# A minibinder against the aromatic loops of ThsB

A loop tyrosine, with a phenylalanine and an aspartate close by, marks this site on the TIR-like domain-containing protein ThsB, part of the bacterial Thoeris antiphage system.

Target sequence: MARKVFFSFHYDRDVHRVVQVRNSWVVRANGEAPPFYDKAEFEQAKKRVGGIEKWIEEQMKGTSVTVVLFGAETYEREWVRHEIKRSYELGKGLLAIDIHNVRHPQTGADNQGKNPLSYWQVDRGGQKVPLSSIYSEYDWVRDDGYTNMPSWIEAAARAAGR

Starting minibinder, 93 residues: MKVIDKFNLSEEERKKLYEKLSELMENFLDSKKAKELFREALSIKGYPEKDADKYYPVIVGIIVNLGLENTEEDLEFLADVVYELVKEEKKNQ

Predicted complex (target, then binder):
Amino acid sequence: MARKVFFSFHYDRDVHRVVQVRNSWVVRANGEAPPFYDKAEFEQAKKRVGGIEKWIEEQMKGTSVTVVLFGAETYEREWVRHEIKRSYELGKGLLAIDIHNVRHPQTGADNQGKNPLSYWQVDRGGQKVPLSSIYSEYDWVRDDGYTNMPSWIEAAARAAGR
Amino acid sequence: MKVIDKFNLSEEERKKLYEKLSELMENFLDSKKAKELFREALSIKGYPEKDADKYYPVIVGIIVNLGLENTEEDLEFLADVVYELVKEEKKNQ
Repeated sequence: MARKVFFSFHYDRDVHRVVQVRNSWVVRANGEAPPFYDKAEFEQAKKRVGGIEKWIEEQMKGTSVTVVLFGAETYEREWVRHEIKRSYELGKGLLAIDIHNVRHPQTGADNQGKNPLSYWQVDRGGQKVPLSSIYSEYDWVRDDGYTNMPSWIEAAARAAGR
Repeated sequence: MKVIDKFNLSEEERKKLYEKLSELMENFLDSKKAKELFREALSIKGYPEKDADKYYPVIVGIIVNLGLENTEEDLEFLADVVYELVKEEKKNQ
């Protein structure tokens, strides 16, 4: 059974690293599939005013886990901060994967950035704690993300009741 | 082609749109070039280039999260999504 996953990332600086990670998700040995769209559902959505925009939102919201792929500058991206907050509010699984050691073919590894989950604080028993203390962080290279990311995603999903 | 019918694209405009989107997919990892190709794709139907910055992150997210490839089927889907999103926003302003 394919689990629908949303990748949140720096769409400019980290795209090459992100594609390497995303493609590993597609080729997993146990047959797990990437998120996909339903063409029949899309064709029906095109018949309604505003239907495509709503369909896109539903596809993105319908993922059970958000994987934050972070490099040198991801922490500062308002888009990534928004997606983290939204994922927490929706009760989705959440995890962070440091991809700064994933090599760009021209520039190599990057500088390490901050875990973007640490930007948000939430109240836990009268104490404000960052989301990075609640959700797991991994390093793609050091923690063998190619082999282990499926289990990281399942752990995040189970922790959220998904 | 549903994109031709829905957005009143001529055959020449449709070919140019698919050419730009295909070029975008081949250059996807060069963000400066890919964003410029996206702006050019929007301009074929006369959509303002200012909308490129707003919608480019959505396009990147769709390509990555849905695993789109440089195939005719996926380019058709991408064209539909891009133009429908921009068209719907203009109607709601």

That tyrosine, target Y11, lies against the binder's third helix, which also reaches target F7, F9, R22 and Y37. A binder loop covers target V15, H16 and V19, while the fourth helix runs past target F42 and I52. Residues below belong to the binder unless assigned to the target.

All structures and binding effects here are model predictions, and experiments might show otherwise. Each variant is built on and compared with the reference, the best design up to that point.

## The third helix and its flanks

Predicted affinity following L29Y, V60R and E88Y turns out lower. The variant has no reliable placement on the target, so only the old contacts offer clues. L29 rests against target H16 and V19, V60 against target F9 and Y11, and E88 hydrogen-bonds to the backbone of target I52. Arginine may be hard to bury against those rings, though either tyrosine could also be responsible.

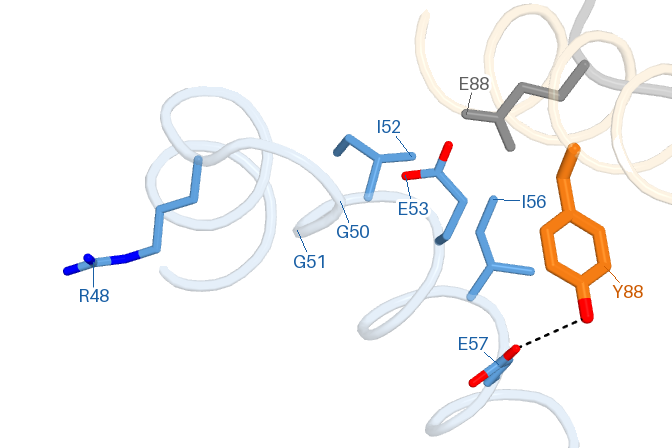
E88Y, with the old side chain gray, the new one orange, and target residues including G50, I52 and E53 blue. Throughout, dashed lines are the polar contacts of just the one model drawn; some don't hold up in repeat predictions, and the text doesn't count them.

The expected effect of V60I, N65E and E88L on affinity is detrimental, and the binding geometry becomes uncertain. In the reference, N65 touches target F6 and hydrogen-bonds to the backbone of target F7. Glutamate lacks asparagine's side-chain donor, and leucine cannot replace E88's hydrogen bond, so both changes may loosen the hold on the target backbone.

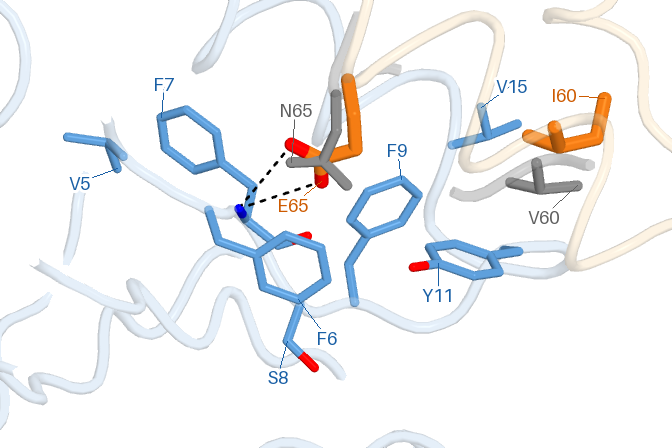
N65E and V60I with target F6, F7, F9 and Y11.

The binder with K6Q, F28W and V64D should bind less avidly than the reference. Its contacts cannot be assigned. K6 only grazes target K46, but F28 covers target V15 and V19, and V64 meets target F9 and R22. Burying aspartate beside a phenyl ring may cost more than the nearby arginine repays, and tryptophan may be too large.

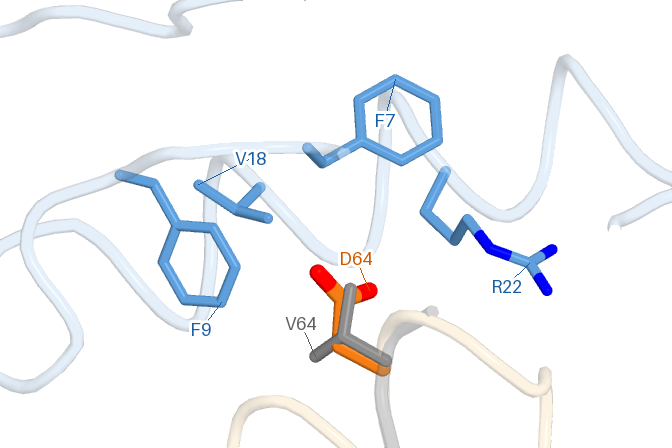
V64D, laid onto the reference's pose, with target F7, F9 and R22.

Computed affinity following K32E, P57S, G61A and L66F is essentially unchanged. S57 keeps proline's contact with target Y11, A61 joins it, and position 32 stays out of steady contact. Where leucine meets target Y37, F66 also reaches target F36, W55 and Q59, while K35 gains a salt bridge to target D12. The contacts do not explain why this broader interface brings no gain, and the changes are not kept.

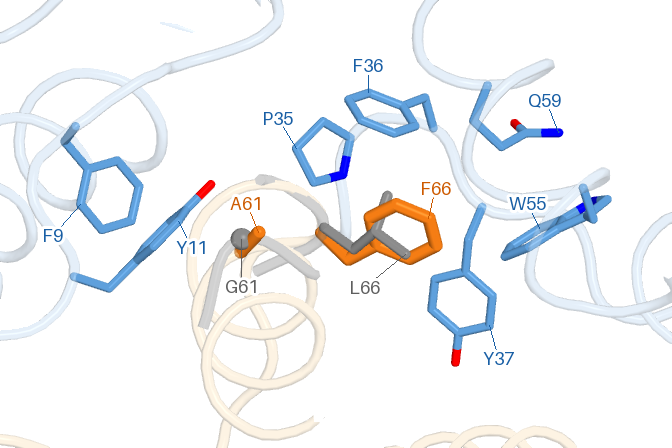
L66F and G61A with target Y11, F36, Y37 and W55.

## Along the fourth helix

No appreciable effect on affinity is expected from E73D, D80A and E84D. D73 turns a glancing contact with target K39 into a salt bridge, and D84 still meets target I52. A80 gives up packing with target F42 and a salt bridge to target K46, but removes a like charge near target E43. Elsewhere, K35 pairs with target D12 and L66 reaches target F36. Gains and losses may cancel, and the reference stands.

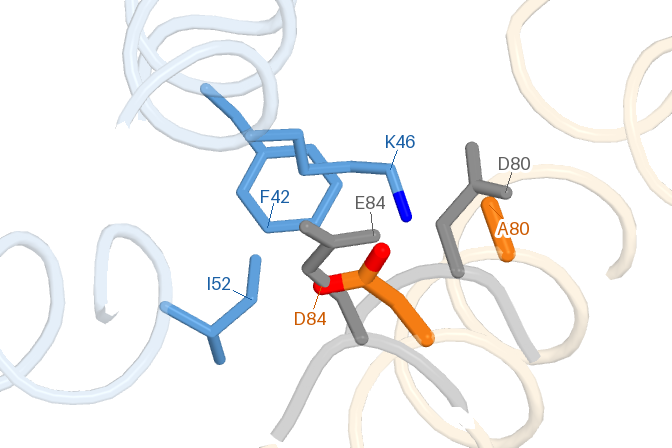
D80A and E84D with target F42, K46 and I52.

With L66P, F77L and E88M, the binder is predicted to hold the target less tightly, and no dependable complex emerges. L66 and F77 both lie against target Y37 in the reference, with F77 also touching target F42 and W55. Proline may distort the third helix, leucine offers less surface to those rings, and methionine probably forfeits E88's hydrogen bond.

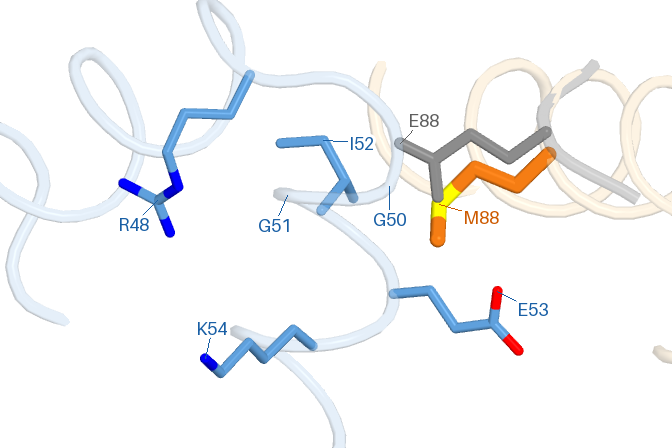
E88M, laid onto the reference's pose, with target G50, I52 and E53.

## The target strand and the binder loop

Modelled affinity after K2W, L29F and N65F comes out lower, with the binder's position unresolved. K2 has no lasting target contact to lose. Phenylalanine at 65 cannot reproduce an amide's hydrogen bond to the target strand at F7, and a ring at 29 may fit target H16 and V19 less well than leucine.

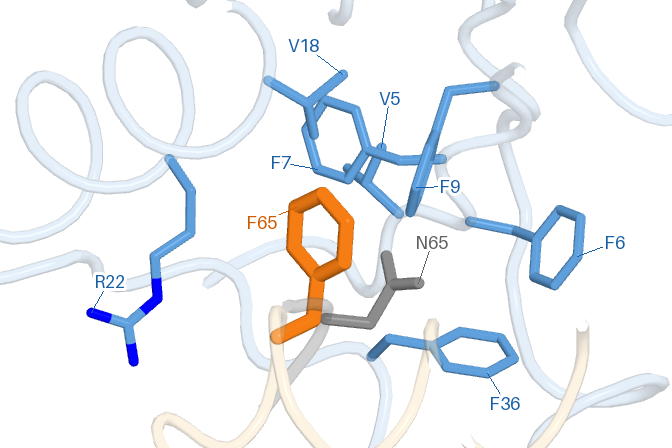
N65F with target F6, F7, F9 and F36.

The predicted effect of K2D, S31K and N65E on affinity is unfavorable. S31 hydrogen-bonds to target D12 in the reference. Lysine might seem a natural partner for that acid, but no trustworthy arrangement appears. It may be too long for so close a contact, or N65E may mask any benefit.

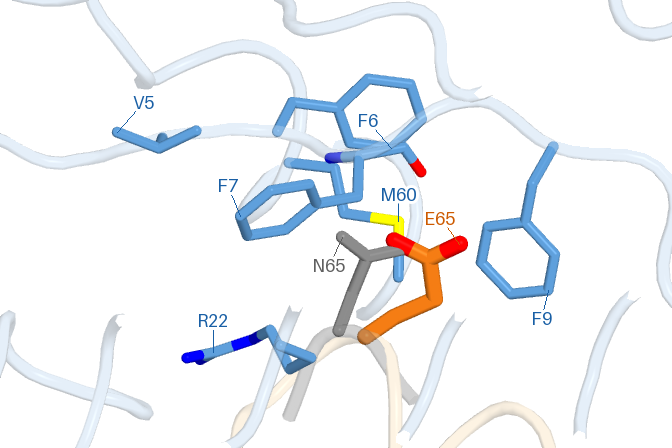
N65E with target V5, F6, F7 and R22.

The binder carrying F28N, L29K and I62Y is expected to bind less avidly, and its new contacts are uncertain. I62 only brushes target I56, whereas F28 and L29 cover the patch around target V15 and V19. Making both loop residues polar plausibly removes the nonpolar cover those valines need.

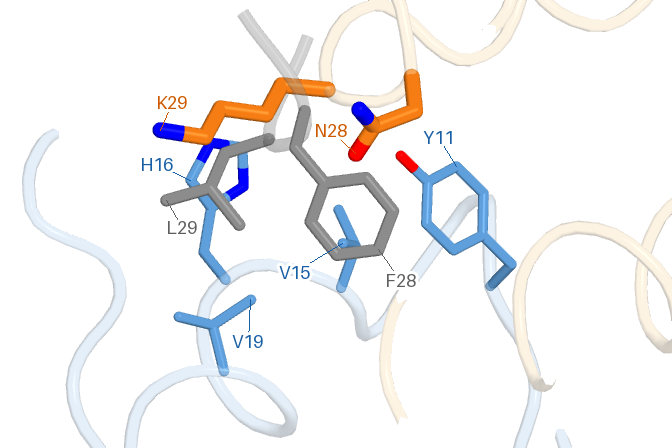
L29K and F28N with target Y11, V15, H16 and V19.

## Around target Y11, D12 and Y37

Predicted affinity following F28Y, K35H, V60I and L66R turns out higher, and this variant becomes the reference. Y28 still covers target V15 and V19. H35 hydrogen-bonds to target D12, where lysine has no steady partner, and I60 stays against target Y11. R66 retains the packing with target Y37 and adds hydrogen bonds to the backbone of target F36 and Y37.

Packing also grows at V58, I62 and N65, although S31's bond to the target D12 backbone, D74's bond to target Y37 and V64's packing against target R22 are lost. The new hydrogen bonds may outweigh these losses, but no single change can be credited.

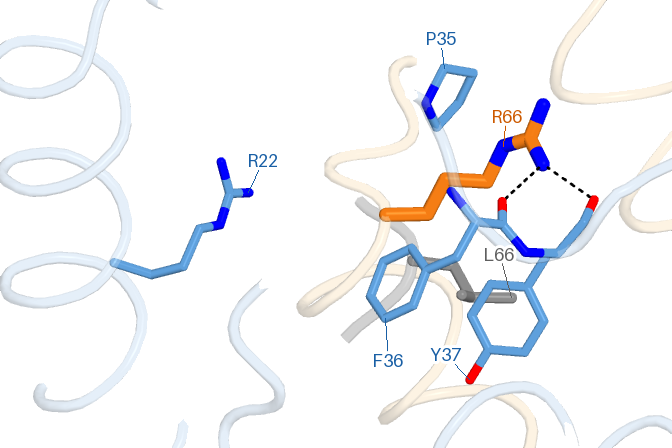
L66R with target R22, P35, F36 and Y37.

The computed effect of S31K, V58M and N65E on affinity is strongly detrimental, leaving no credible bound arrangement. In the reference, S31 touches target D12, V58 meets target I56 and W79, and N65 bonds to the target F7 backbone. Each replacement is longer, so crowding may compound the loss of the amide.

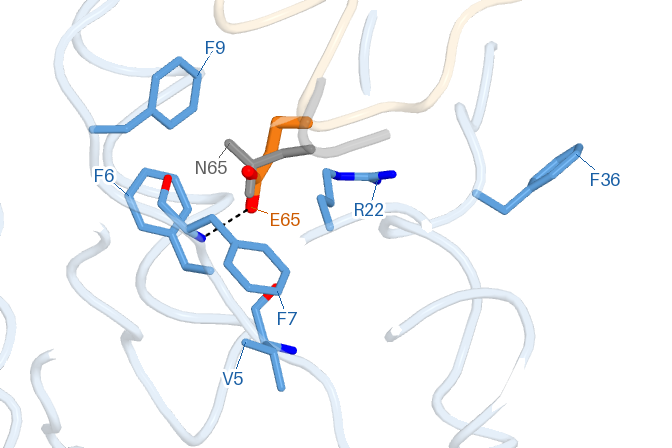
N65E with target F6, F7, R22 and F36.

The binder with N8G, S31V and Y56L should, by prediction, bind more avidly, and all three changes carry forward. Position 8 has no steady contact either way. V31 adds target Y11 to serine's contact with target D12, and L56 settles against target Y11, which tyrosine only skims.

Y28 and L29 gain backbone hydrogen bonds to target Y11 and H16, respectively, and V64 regains its packing with target R22. Meanwhile P57 leaves target Y11, and I62's packing and R66's hydrogen bond with target Y37 disappear. Compact nonpolar side chains may let the binder close more snugly around target Y11.

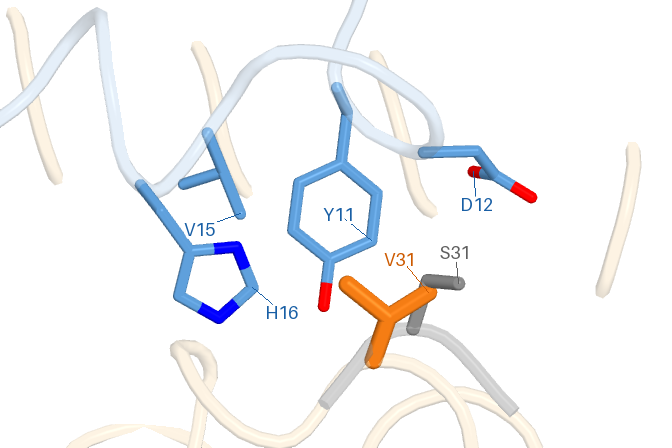
S31V with target Y11, D12, V15 and H16.

## Target F9, R22 and their surroundings

Modelled affinity following I4V, E36K and V64I is higher, making this the new reference. Positions 4 and 36 remain without steady target contacts. Like valine, I64 lies against target F9 and R22 and bonds to that arginine through its backbone. Elsewhere, I60 and E88 lose some packing, and D80 no longer sits near the like charge of target E43. Isoleucine may fill the space better, but the contacts do not establish the cause.

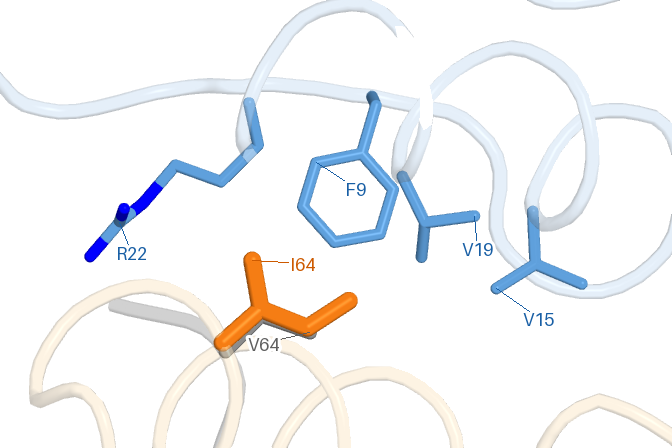
V64I with target F9, V15, V19 and R22.

The expected effect of I64Q, N65Y and V81I on affinity is severely harmful, and the binder cannot be placed reliably. V81 scarcely reaches target F42, so suspicion falls on the other changes. Glutamine brings polarity to the contact with target F9, while tyrosine is probably too bulky to preserve the bond to target F7.

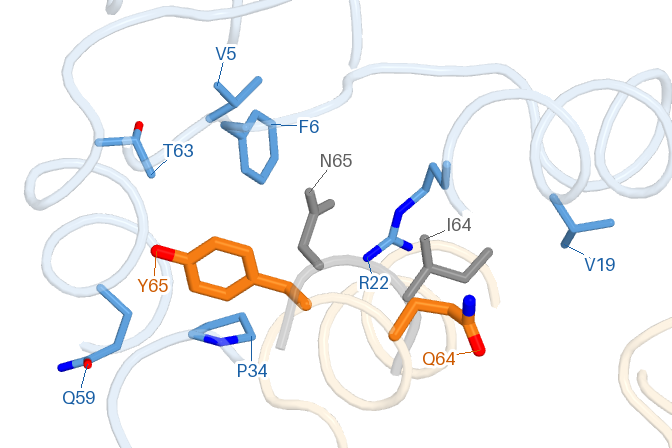
N65Y and I64Q with target F6, V19, R22 and P34.

With L29K, A34L, H35M and V81I, the binder is predicted to bind far less avidly, with no settled geometry. Lysine puts a charge where L29 covers target V15, H16 and V19, and methionine likely loses H35's hydrogen bond to target D12. Leucine could also crowd target Y11, which A34 just grazes.

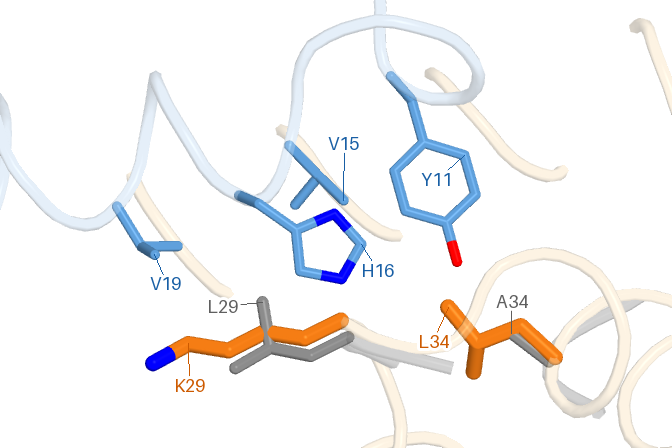
L29K and A34L, laid onto the reference's pose, with target Y11, V15, H16 and V19.

Computed affinity following V4L, N65E, R66E and F77R turns out much lower, and the new contacts are undetermined. V4 has no steady target partner, but in this reference N65 bonds to target F7, R66 bonds to target Q59, and F77 lies against target Y37. Adjacent glutamates and the loss of the ring may disrupt this whole region.

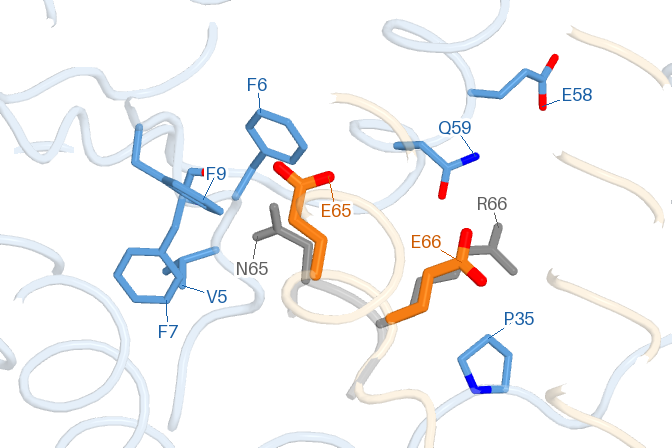
N65E and R66E, laid onto the reference's pose, with target F7, P35, E58 and Q59.

## The whole interface

The best design is the variant that adds I4V, E36K and V64I to the previously retained F28Y, K35H, V60I, L66R, N8G, S31V and Y56L. Its interface is modelled with confidence, and its predicted binding is far better than that of the starting design.

Final sequence: MKVVDKFGLSEEERKKLYEKLSELMENYLDVKKAHKLFREALSIKGYPEKDADKYLPVIIGIIINRGLENTEEDLEFLADVVYELVKEEKKNQ

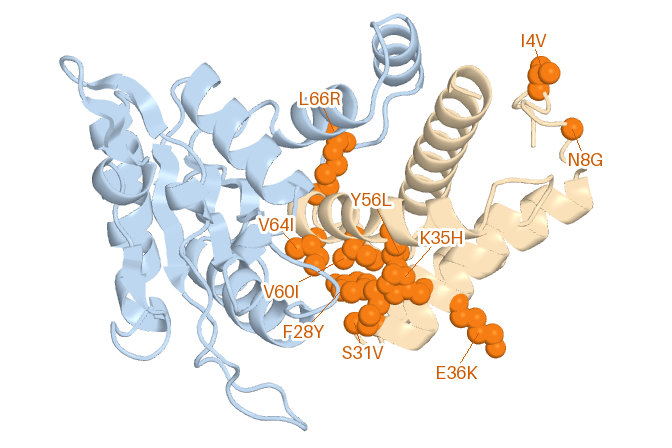
The final complex, with the target pale blue, the binder pale orange, and side chains that differ from the start as orange spheres.

Because changes always come in groups, preferences at single positions are inferences. The predictions favor aliphatic side chains at 31, 56 and 60 around target Y11, with histidine at 35 bonding to target D12. They favor tyrosine or phenylalanine at 28 and leucine at 29 over the target's valine patch, and isoleucine at 64 against target F9 and R22. Asparagine at 65 bonds to the target strand, and every variant replacing it fares worse. Position 66 accepts leucine or phenylalanine, with hydrogen-bonding arginine in the best design. Along the fourth helix, F77 covers target Y37, E84 pairs with target K46, and L85 meets target I52 and W55.

The predictions argue against lysine or rings at 29, asparagine or tryptophan at 28, lysine at 31, arginine at 60, polar residues at 64, and proline or glutamate at 66. Replacements of F77 or E88 also appear only in poorer variants. Overall, they favor close-fitting nonpolar cover around target F9, Y11 and V15, with N65 left in place.